Interviewer: How does a small helical protein grip a site made largely of loops, where arginines and a lysine lie beside leucines and a proline? The target is a phosphoesterase from Bacillota.

Target sequence: MASTRIGVISDTHGLLRNQAREMLQGCQLIIHAGDIDSPSVLGELERIAPTTAVRGNMDWASWANHLRITERIQVDTWSIVVVHNIGDLPSLRDNTDIVIFGHSHKFLQEYRNGLLFLNPGSVGPRRFDIPISMAILTLGAQATVEQKLLESKR

Starting binder: SLRDMTKQEMLEELEDFDAPGEIINAFKFSTMPTGEQIKFVTKHFDAVIKNAKSEKYRKEAAEAKADILDYLKKNQ

Structure prediction before any mutation:
């Protein structure tokens, strides 16, 4: 059974880190959960793999007018909803399997009634005591999540 | 500088020390003259160093400031 490898990132805040770019190599799809803050980040991601992105709190400039608050993605039998702020999550359909969100910059993987809630963390600016983080989501017979921690130079 | 910094590394340092995204883009796409880049880095990092919440962060900010200024001067 073939599986789909998805890069899940969030909160880049204007710059795509080299380590994030390296870890995204080989992904078949990329999901950006918002706060992109530059069209160049989207361009860089699209050169790696087809990218779905949502509008974050900082994505208000004219280049971001095409971004929606919520995106729905179907990957084989897996139904995914993406939103930046979890508080903006729409009513979920019975067939929703995965909710991807951002904003808090904190990695979260939580199952609730069979529904996976995933926050990849942030690959953007280093924050005190908060790891720089992204996720690889692999969808096949099962959904598996692998957190990827990025190193700060300092 | 203790080592040669790349442009990408300089941009990542700016982001890590809270430079605004619009300014980072101006550095990235060279839409700000080098003299203005040096003025920004000096002023911005002096404020970061002054307001640092820990000695470790203060030292890291001071080191980053020096490395970035060296990069900018060498690539003028």
């Amino acid at each position: 059974m073939a599986s789909t490898r998805i890069g899940v990132i969030s909160d880049t805040h204007g710059l795509l880190r080299n380590q994030a770019r390296e870890m995204l190599q080989g992904c078949q799809l990329i999901i950006h959960a918002g706060d992109i803050d530059s069209p160049s980040v989207l361009g860089e991601l699209e050169r790696i793999a087809p990218t779905t992105a949502v509008r974050g709190n900082m994505d208000w400039a004219s280049w971001a007018n095409h971004l929606r608050i919520t995106e729905r993605i179907q990957v084989d039998t897996w139904s995914i909803v993406v939103v930046h702020n979890i508080g903006d999550l729409p009513s979920l359909r019975d067939n929703t399997d995965i909710v991807i969100f951002g904003h808090s910059h904190k990695f979260l993987q939580e199952y609730r009634n069979g529904l996976l809630f995933l926050n990849p963390g942030s690959v953007g600016p280093r924050r005190f005591d908060i790891p720089i983080s992204m996720a690889i989501l692999t969808l096949g017979a099962q959904a598996t999540v692998e957190q990827k921690l990025l190193e700060s130079k300092r | 500088s203790l080592r040669d910094m790349t442009k990408q590394e300089m941009l990542e340092e700016l982001e890590d020390f809270d430079a605004p995204g619009e300014i980072i883009n101006a550095f990235k796409f060279s839409t700000m003259p080098t003299g203005e880049q040096i003025k920004f880095v000096t002023k911005h990092f002096d404020a970061v160093i002054k307001n640092a919440k820990s000695e470790k962060y203060r030292k890291e900010a001071a080191e980053a400031k020096a490395d970035i200024l060296d990069y900018l001067k060498k690539n003028q």

Designer: It has to accommodate both charged and nonpolar groups. All structures and binding effects discussed here come from computer prediction, not laboratory measurement.

Interviewer: Take the binder changes G21A/P33S. Neither G21 in helix 2 nor P33 in a loop has a steady contact with the target.

Designer: The pair is predicted to strengthen binding and becomes the working design. A21 just grazes target H13, G14 and D37, while S33 makes no lasting contact. Alanine may steady the helix, but neither change is tested alone.

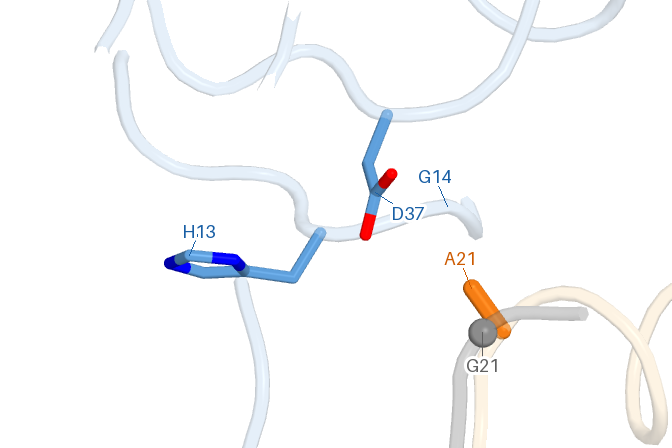
G21A near target H13, G14 and D37, with the old side chain gray, the new one orange and target residues blue. Dashes in these pictures mark polar contacts in a single prediction; the discussion ignores those that don't recur across predictions.

Interviewer: What about N25F/E60I? N25 hydrogen-bonds to target S38. E60, in helix 4, forms a salt bridge with target R126 and rests against R154.

Designer: This variant is far less likely to bind, by the model, which cannot place it reliably. Both polar partners become nonpolar, and either loss could matter.

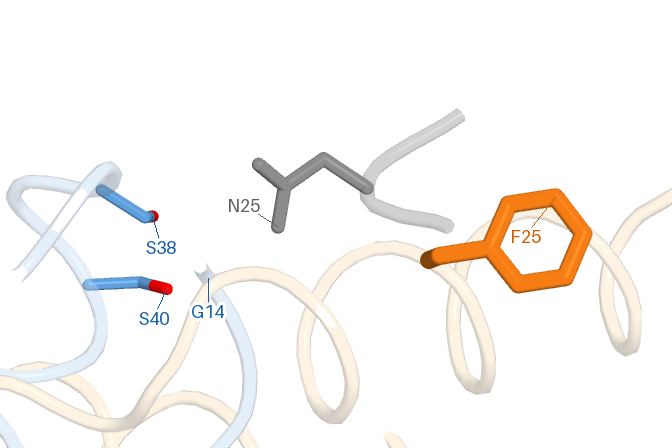
N25F overlaid on the earlier pose, with target G14, S38 and S40.

Interviewer: E12M/E60R also replaces that bridge to target R126. E12, in helix 1, lies against target L15 and R17 and hydrogen-bonds to the backbone of N18.

Designer: It is expected to reduce affinity sharply, and no dependable pose emerges. Removing two acids and adding a positive charge probably suits this arginine-rich surface poorly.

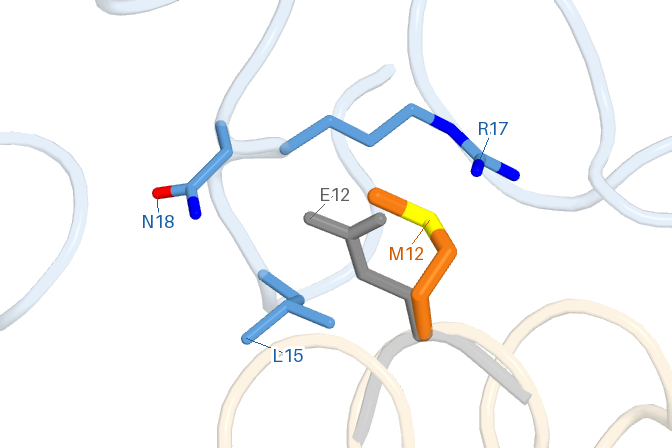
E12M overlaid on the earlier pose, with target L15, R17 and N18.

Interviewer: And E13D/F17D? Both helix 1 residues touch target R154, and E13 forms a salt bridge with it.

Designer: Binding is predicted to weaken greatly, leaving the binder's position uncertain. Extra negative charge seems not to be enough. D13 may fall short, or losing the F17 ring may unsettle the binder's fold.

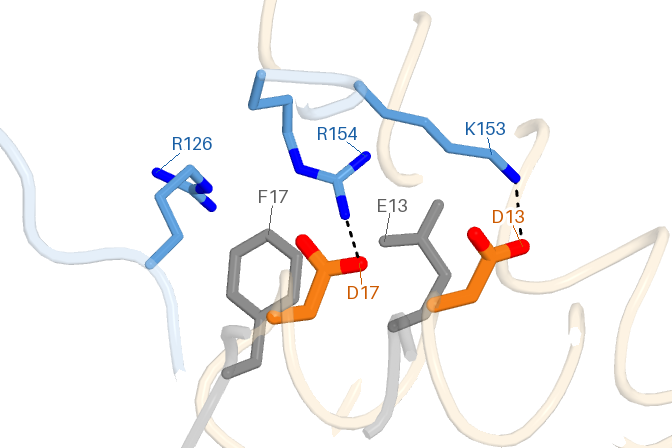
E13D/F17D with target R126, K153 and R154.

Interviewer: Consider Q8K/E9R in helix 1. Q8 hydrogen-bonds to the backbone of target L16 and touches N18, while E9 pairs with target K153.

Designer: By the model, it is much less likely to bind and has no trustworthy placement. Positive side chains near target R17 and K153 plausibly bring repulsion.

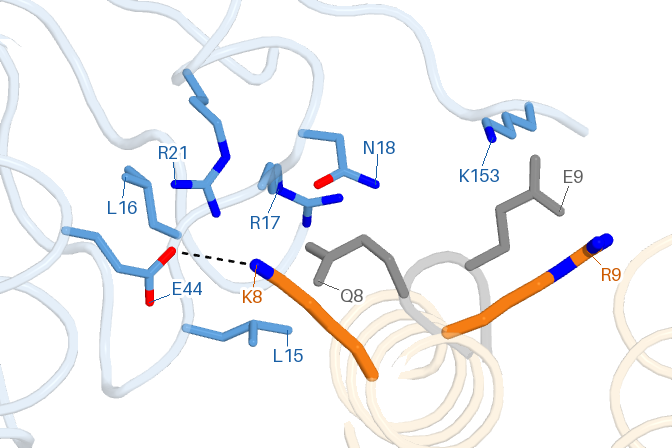
Q8K/E9R with target L15, L16, R17, N18, R21, E44 and K153.

Interviewer: F29, in helix 2, leans against target S40. What does F29N do?

Designer: It is expected to reduce affinity. N29 holds no steady contact, and binder E9 no longer nestles against target K153. The broad ring may help seat the binder.

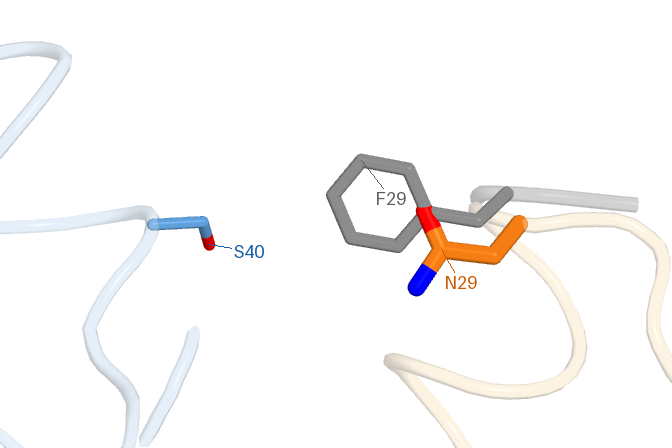
F29N with target S40.

Interviewer: E9M/E12L alters the partner of target K153 and the residue beside target L15, R17 and N18. How does it fare?

Designer: It is predicted to weaken binding severely, with no convincing complex. Nonpolar side chains could cover the leucine, but cannot offer the charge and hydrogen bonding these positions probably need.

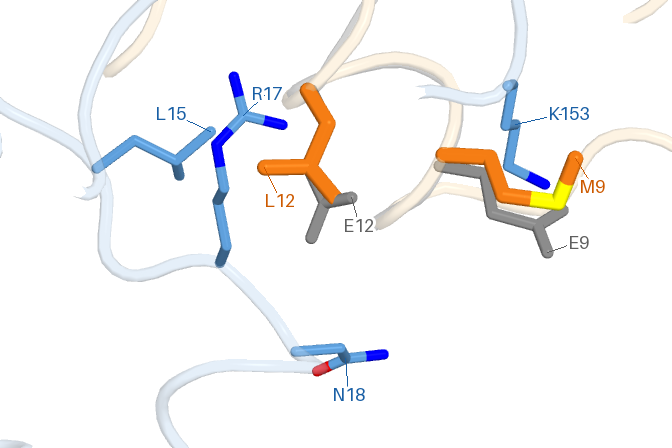
E9M/E12L overlaid on the earlier pose, with target L15, R17, N18 and K153.

Interviewer: In helix 4, E60 bridges to target R126 and E63 to target R154. What happens with E60D/E63L?

Designer: A large drop in affinity is expected, and the pose is unresolved. One acid is shortened and the other removed, so either salt bridge could be at fault.

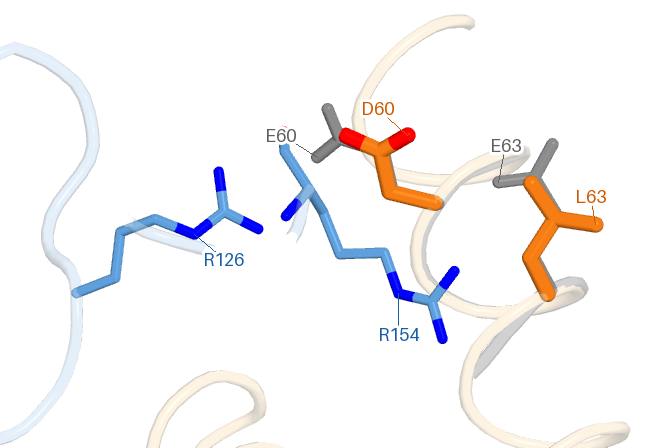
E60D/E63L overlaid on the earlier pose, with target R126 and R154.

Interviewer: And E12Y alone, at the contact with target L15, R17 and the N18 backbone?

Designer: The variant is far less likely to bind, by the model, and finds no reliable orientation. This change is sufficient by itself. Tyrosine can hydrogen-bond, but its bulky, neutral ring seems a poor substitute for a carboxylate here.

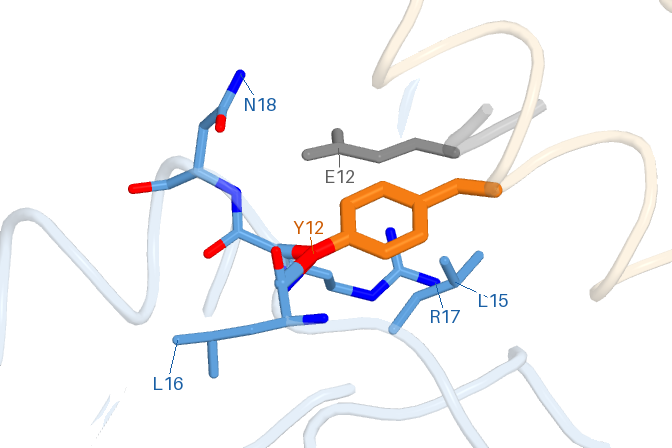
E12Y with target L15, L16, R17 and N18.

Interviewer: Q8Y/E9W puts rings where Q8 meets target L16 and N18, and where E9 meets target K153. What follows?

Designer: Much weaker binding is predicted, without a credible pose. The rings may crowd the site, and tryptophan cannot form the salt bridge.

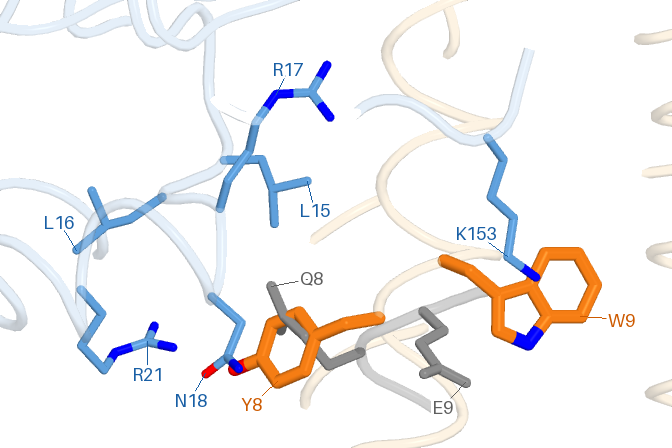
Q8Y/E9W with target L15, L16, R17, N18, R21 and K153.

Interviewer: What of L11V/E60D? L11, in helix 1, sits against target L15, and E60 reaches target R126 and R154.

Designer: It is expected to reduce affinity greatly, and the model cannot settle on an arrangement. Both changes preserve chemical character but shorten the side chain, suggesting that reach matters at one or both positions.

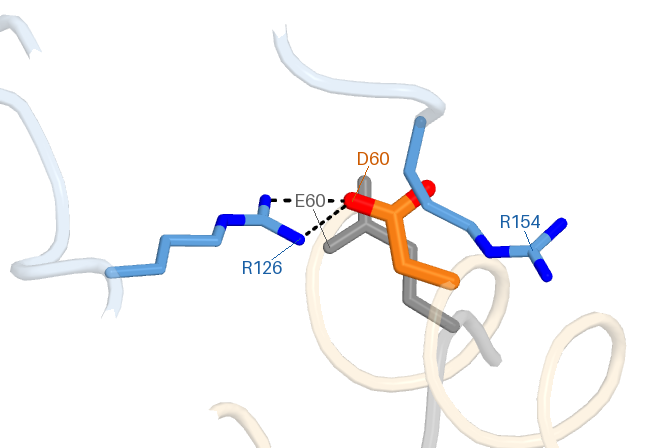
E60D with target R126 and R154.

Interviewer: Then E13Q/D16E. E13 pairs with target R154. D16, also in helix 1, bridges to target R17, touches R126 and hydrogen-bonds to its backbone.

Designer: Predicted binding weakens markedly, with no secure pose. Q13 lacks the charge, while the longer E16 may misplace its carboxylate. Their effects cannot be separated.

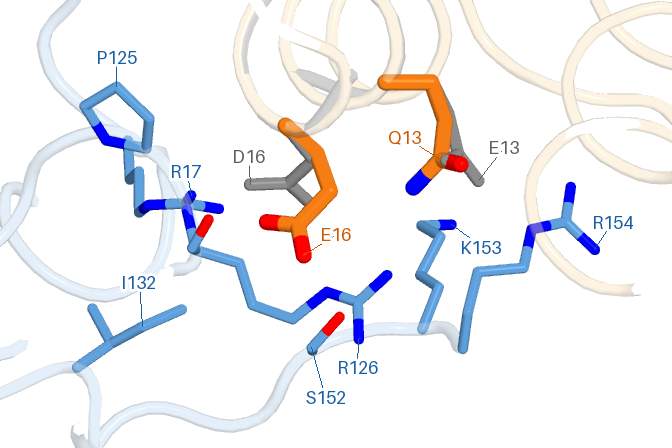
E13Q/D16E overlaid on the earlier pose, with target R17, P125, R126, I132, S152, K153 and R154.

Interviewer: F29L keeps a hydrophobic residue where the ring meets target S40. How does it compare with the working design?

Designer: It is less likely to bind, by the model. L29 loses the contact, and binder E9 loses its bridge to target K153. Together with F29N, this suggests that the ring's size or shape matters beyond hydrophobicity.

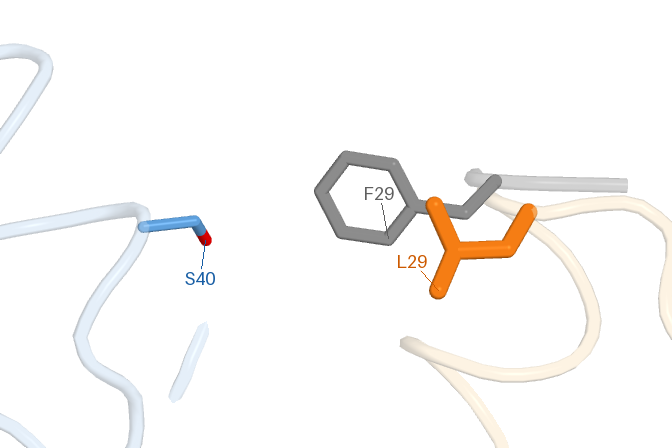
F29L with target S40.

Interviewer: How about E9D/N25D? E9 touches and pairs with target K153, and N25 hydrogen-bonds to target S38.

Designer: This is expected to enhance affinity and becomes the working design. D9 keeps the salt bridge, and D25 hydrogen-bonds to target S38 and S40. Binder A21 settles against target D37, though Q8 loses contact with target N18. A carboxylate may suit the serine hydroxyls better, but either change could be responsible.

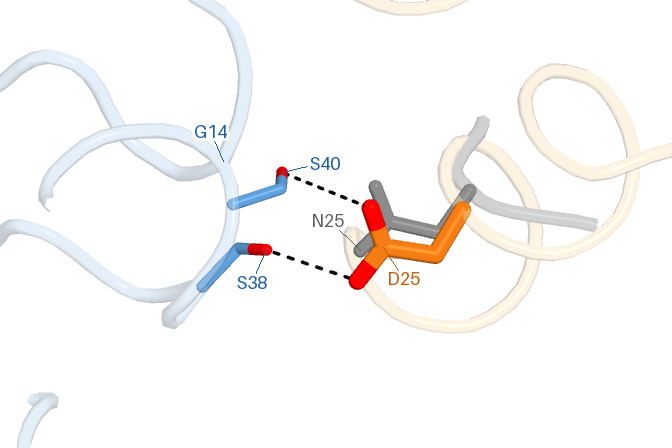
N25D with target G14, S38 and S40.

Interviewer: E12 now also forms a salt bridge with target R17, alongside its contacts with L15 and N18. What does E12K do?

Designer: It is predicted to weaken binding drastically, leaving no reliable placement. Reversing the charge likely turns attraction to that arginine into repulsion.

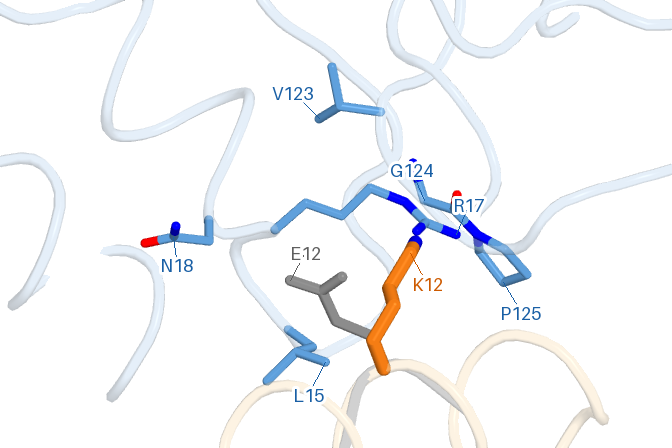
E12K overlaid on the earlier pose, with target L15, R17, N18, V123, G124 and P125.

Interviewer: And L11M/E12T? Both original residues touch target L15, and E12 also engages target R17 and N18.

Designer: The model makes it far less likely to bind and gives no firm pose. Threonine lacks glutamate's reach and charge, which fits the other position 12 results, though M11 may contribute.

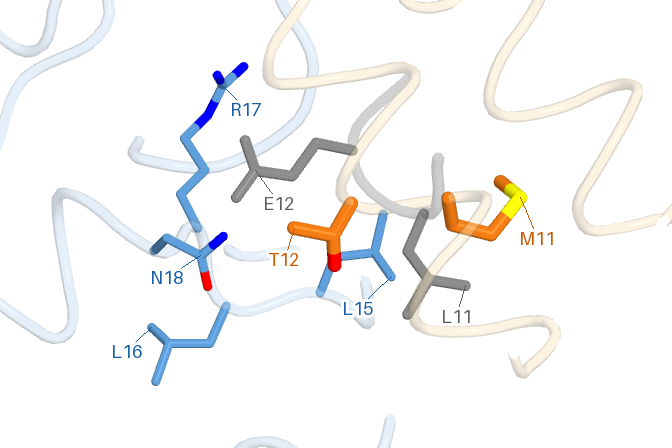
L11M/E12T with target L15, L16, R17 and N18.

Interviewer: E63Q keeps the length of the side chain that bridges to target R154, but removes its charge. What is the result?

Designer: It is expected to reduce affinity. Q63 makes no lasting contact, and binder D67 also loses its bridge to target R154, although binder E15 gains one to target R17. The helix 4 acids may hold R154 cooperatively.

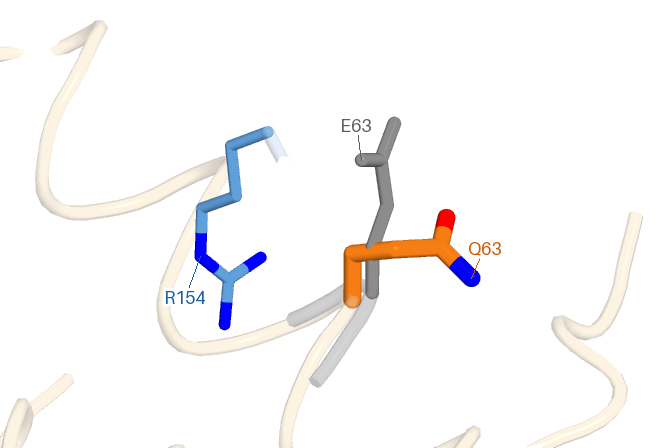
E63Q with target R154.

Interviewer: What about E15L? Binder E15, in helix 1, touches target L15, G124 and P125 and hydrogen-bonds to the backbone of that leucine.

Designer: It is predicted to strengthen binding and is carried forward. The new leucine fits against target H13, L15, R17, G124 and P125. Covering this partly nonpolar patch without burying a charge probably outweighs the lost hydrogen bond.

Nearby, binder E12 trades its bridge with target R17 for one with K153, and Q8 regains contact with target N18. There are possible costs: binder D16 loses its hydrogen bond to the target R126 backbone, and binder K56 comes close to that arginine's like charge.

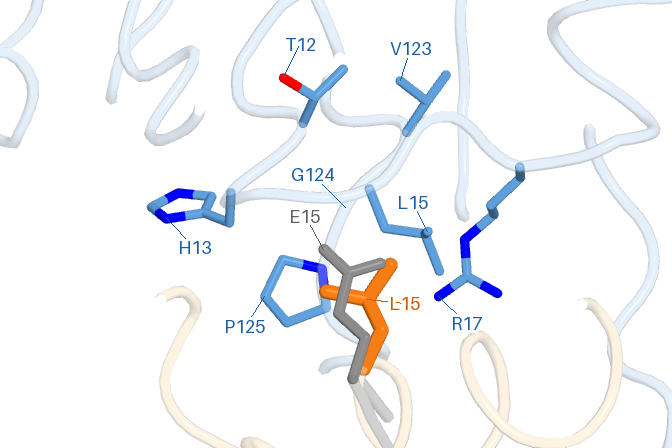
E15L with target T12, H13, L15, R17, V123, G124 and P125.

Interviewer: Which design is best overall?

Designer: The one carrying E9D/E15L/G21A/N25D/P33S. By the model, it is far more likely to bind than the starting design, and its interface is confidently predicted.

Final binder: SLRDMTKQDMLEELLDFDAPAEIIDAFKFSTMSTGEQIKFVTKHFDAVIKNAKSEKYRKEAAEAKADILDYLKKNQ

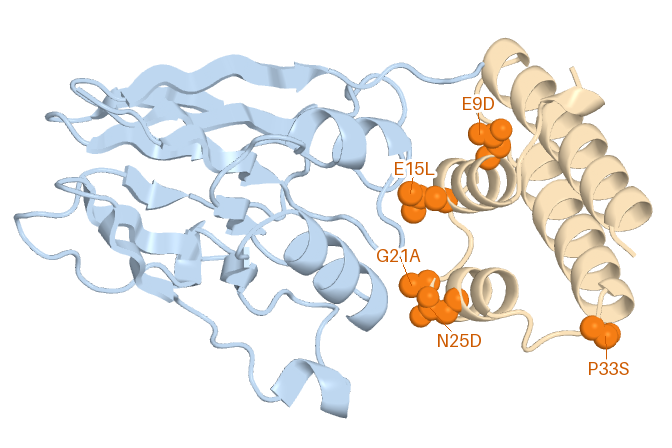
The whole final complex, with the target pale blue, the binder pale orange and side chains that differ from the start as orange spheres.

Interviewer: So what does this target want from a binder?

Designer: The predictions favor acids around a small hydrophobic center. On binder helix 1, D9 and E12 pair with target K153, E13 with R154 and D16 with R17, while Q8 and E12 hydrogen-bond to the target's backbone. Binder D18, in a loop, meets target R127. On helix 4, E60 pairs with target R126, and E63 and D67 with R154. At the center, binder L11, L15 and I24 cover target L15.

On helix 2, the favored design has a small A21 beside target D37, D25 bonding to target S38, and the F29 ring against target S40. Binder K28 supplies a positive charge where the target offers an acid, E44.

The clearest single-change evidence favors glutamate at binder positions 12 and 63, leucine at 15 and phenylalanine at 29. Paired changes suggest, less firmly, avoiding positive or bulky residues at 8 and 9 and shorter side chains at 11 and 60. Acids that form salt bridges are generally best kept, while one lying against a nonpolar patch may be worth trading for leucine.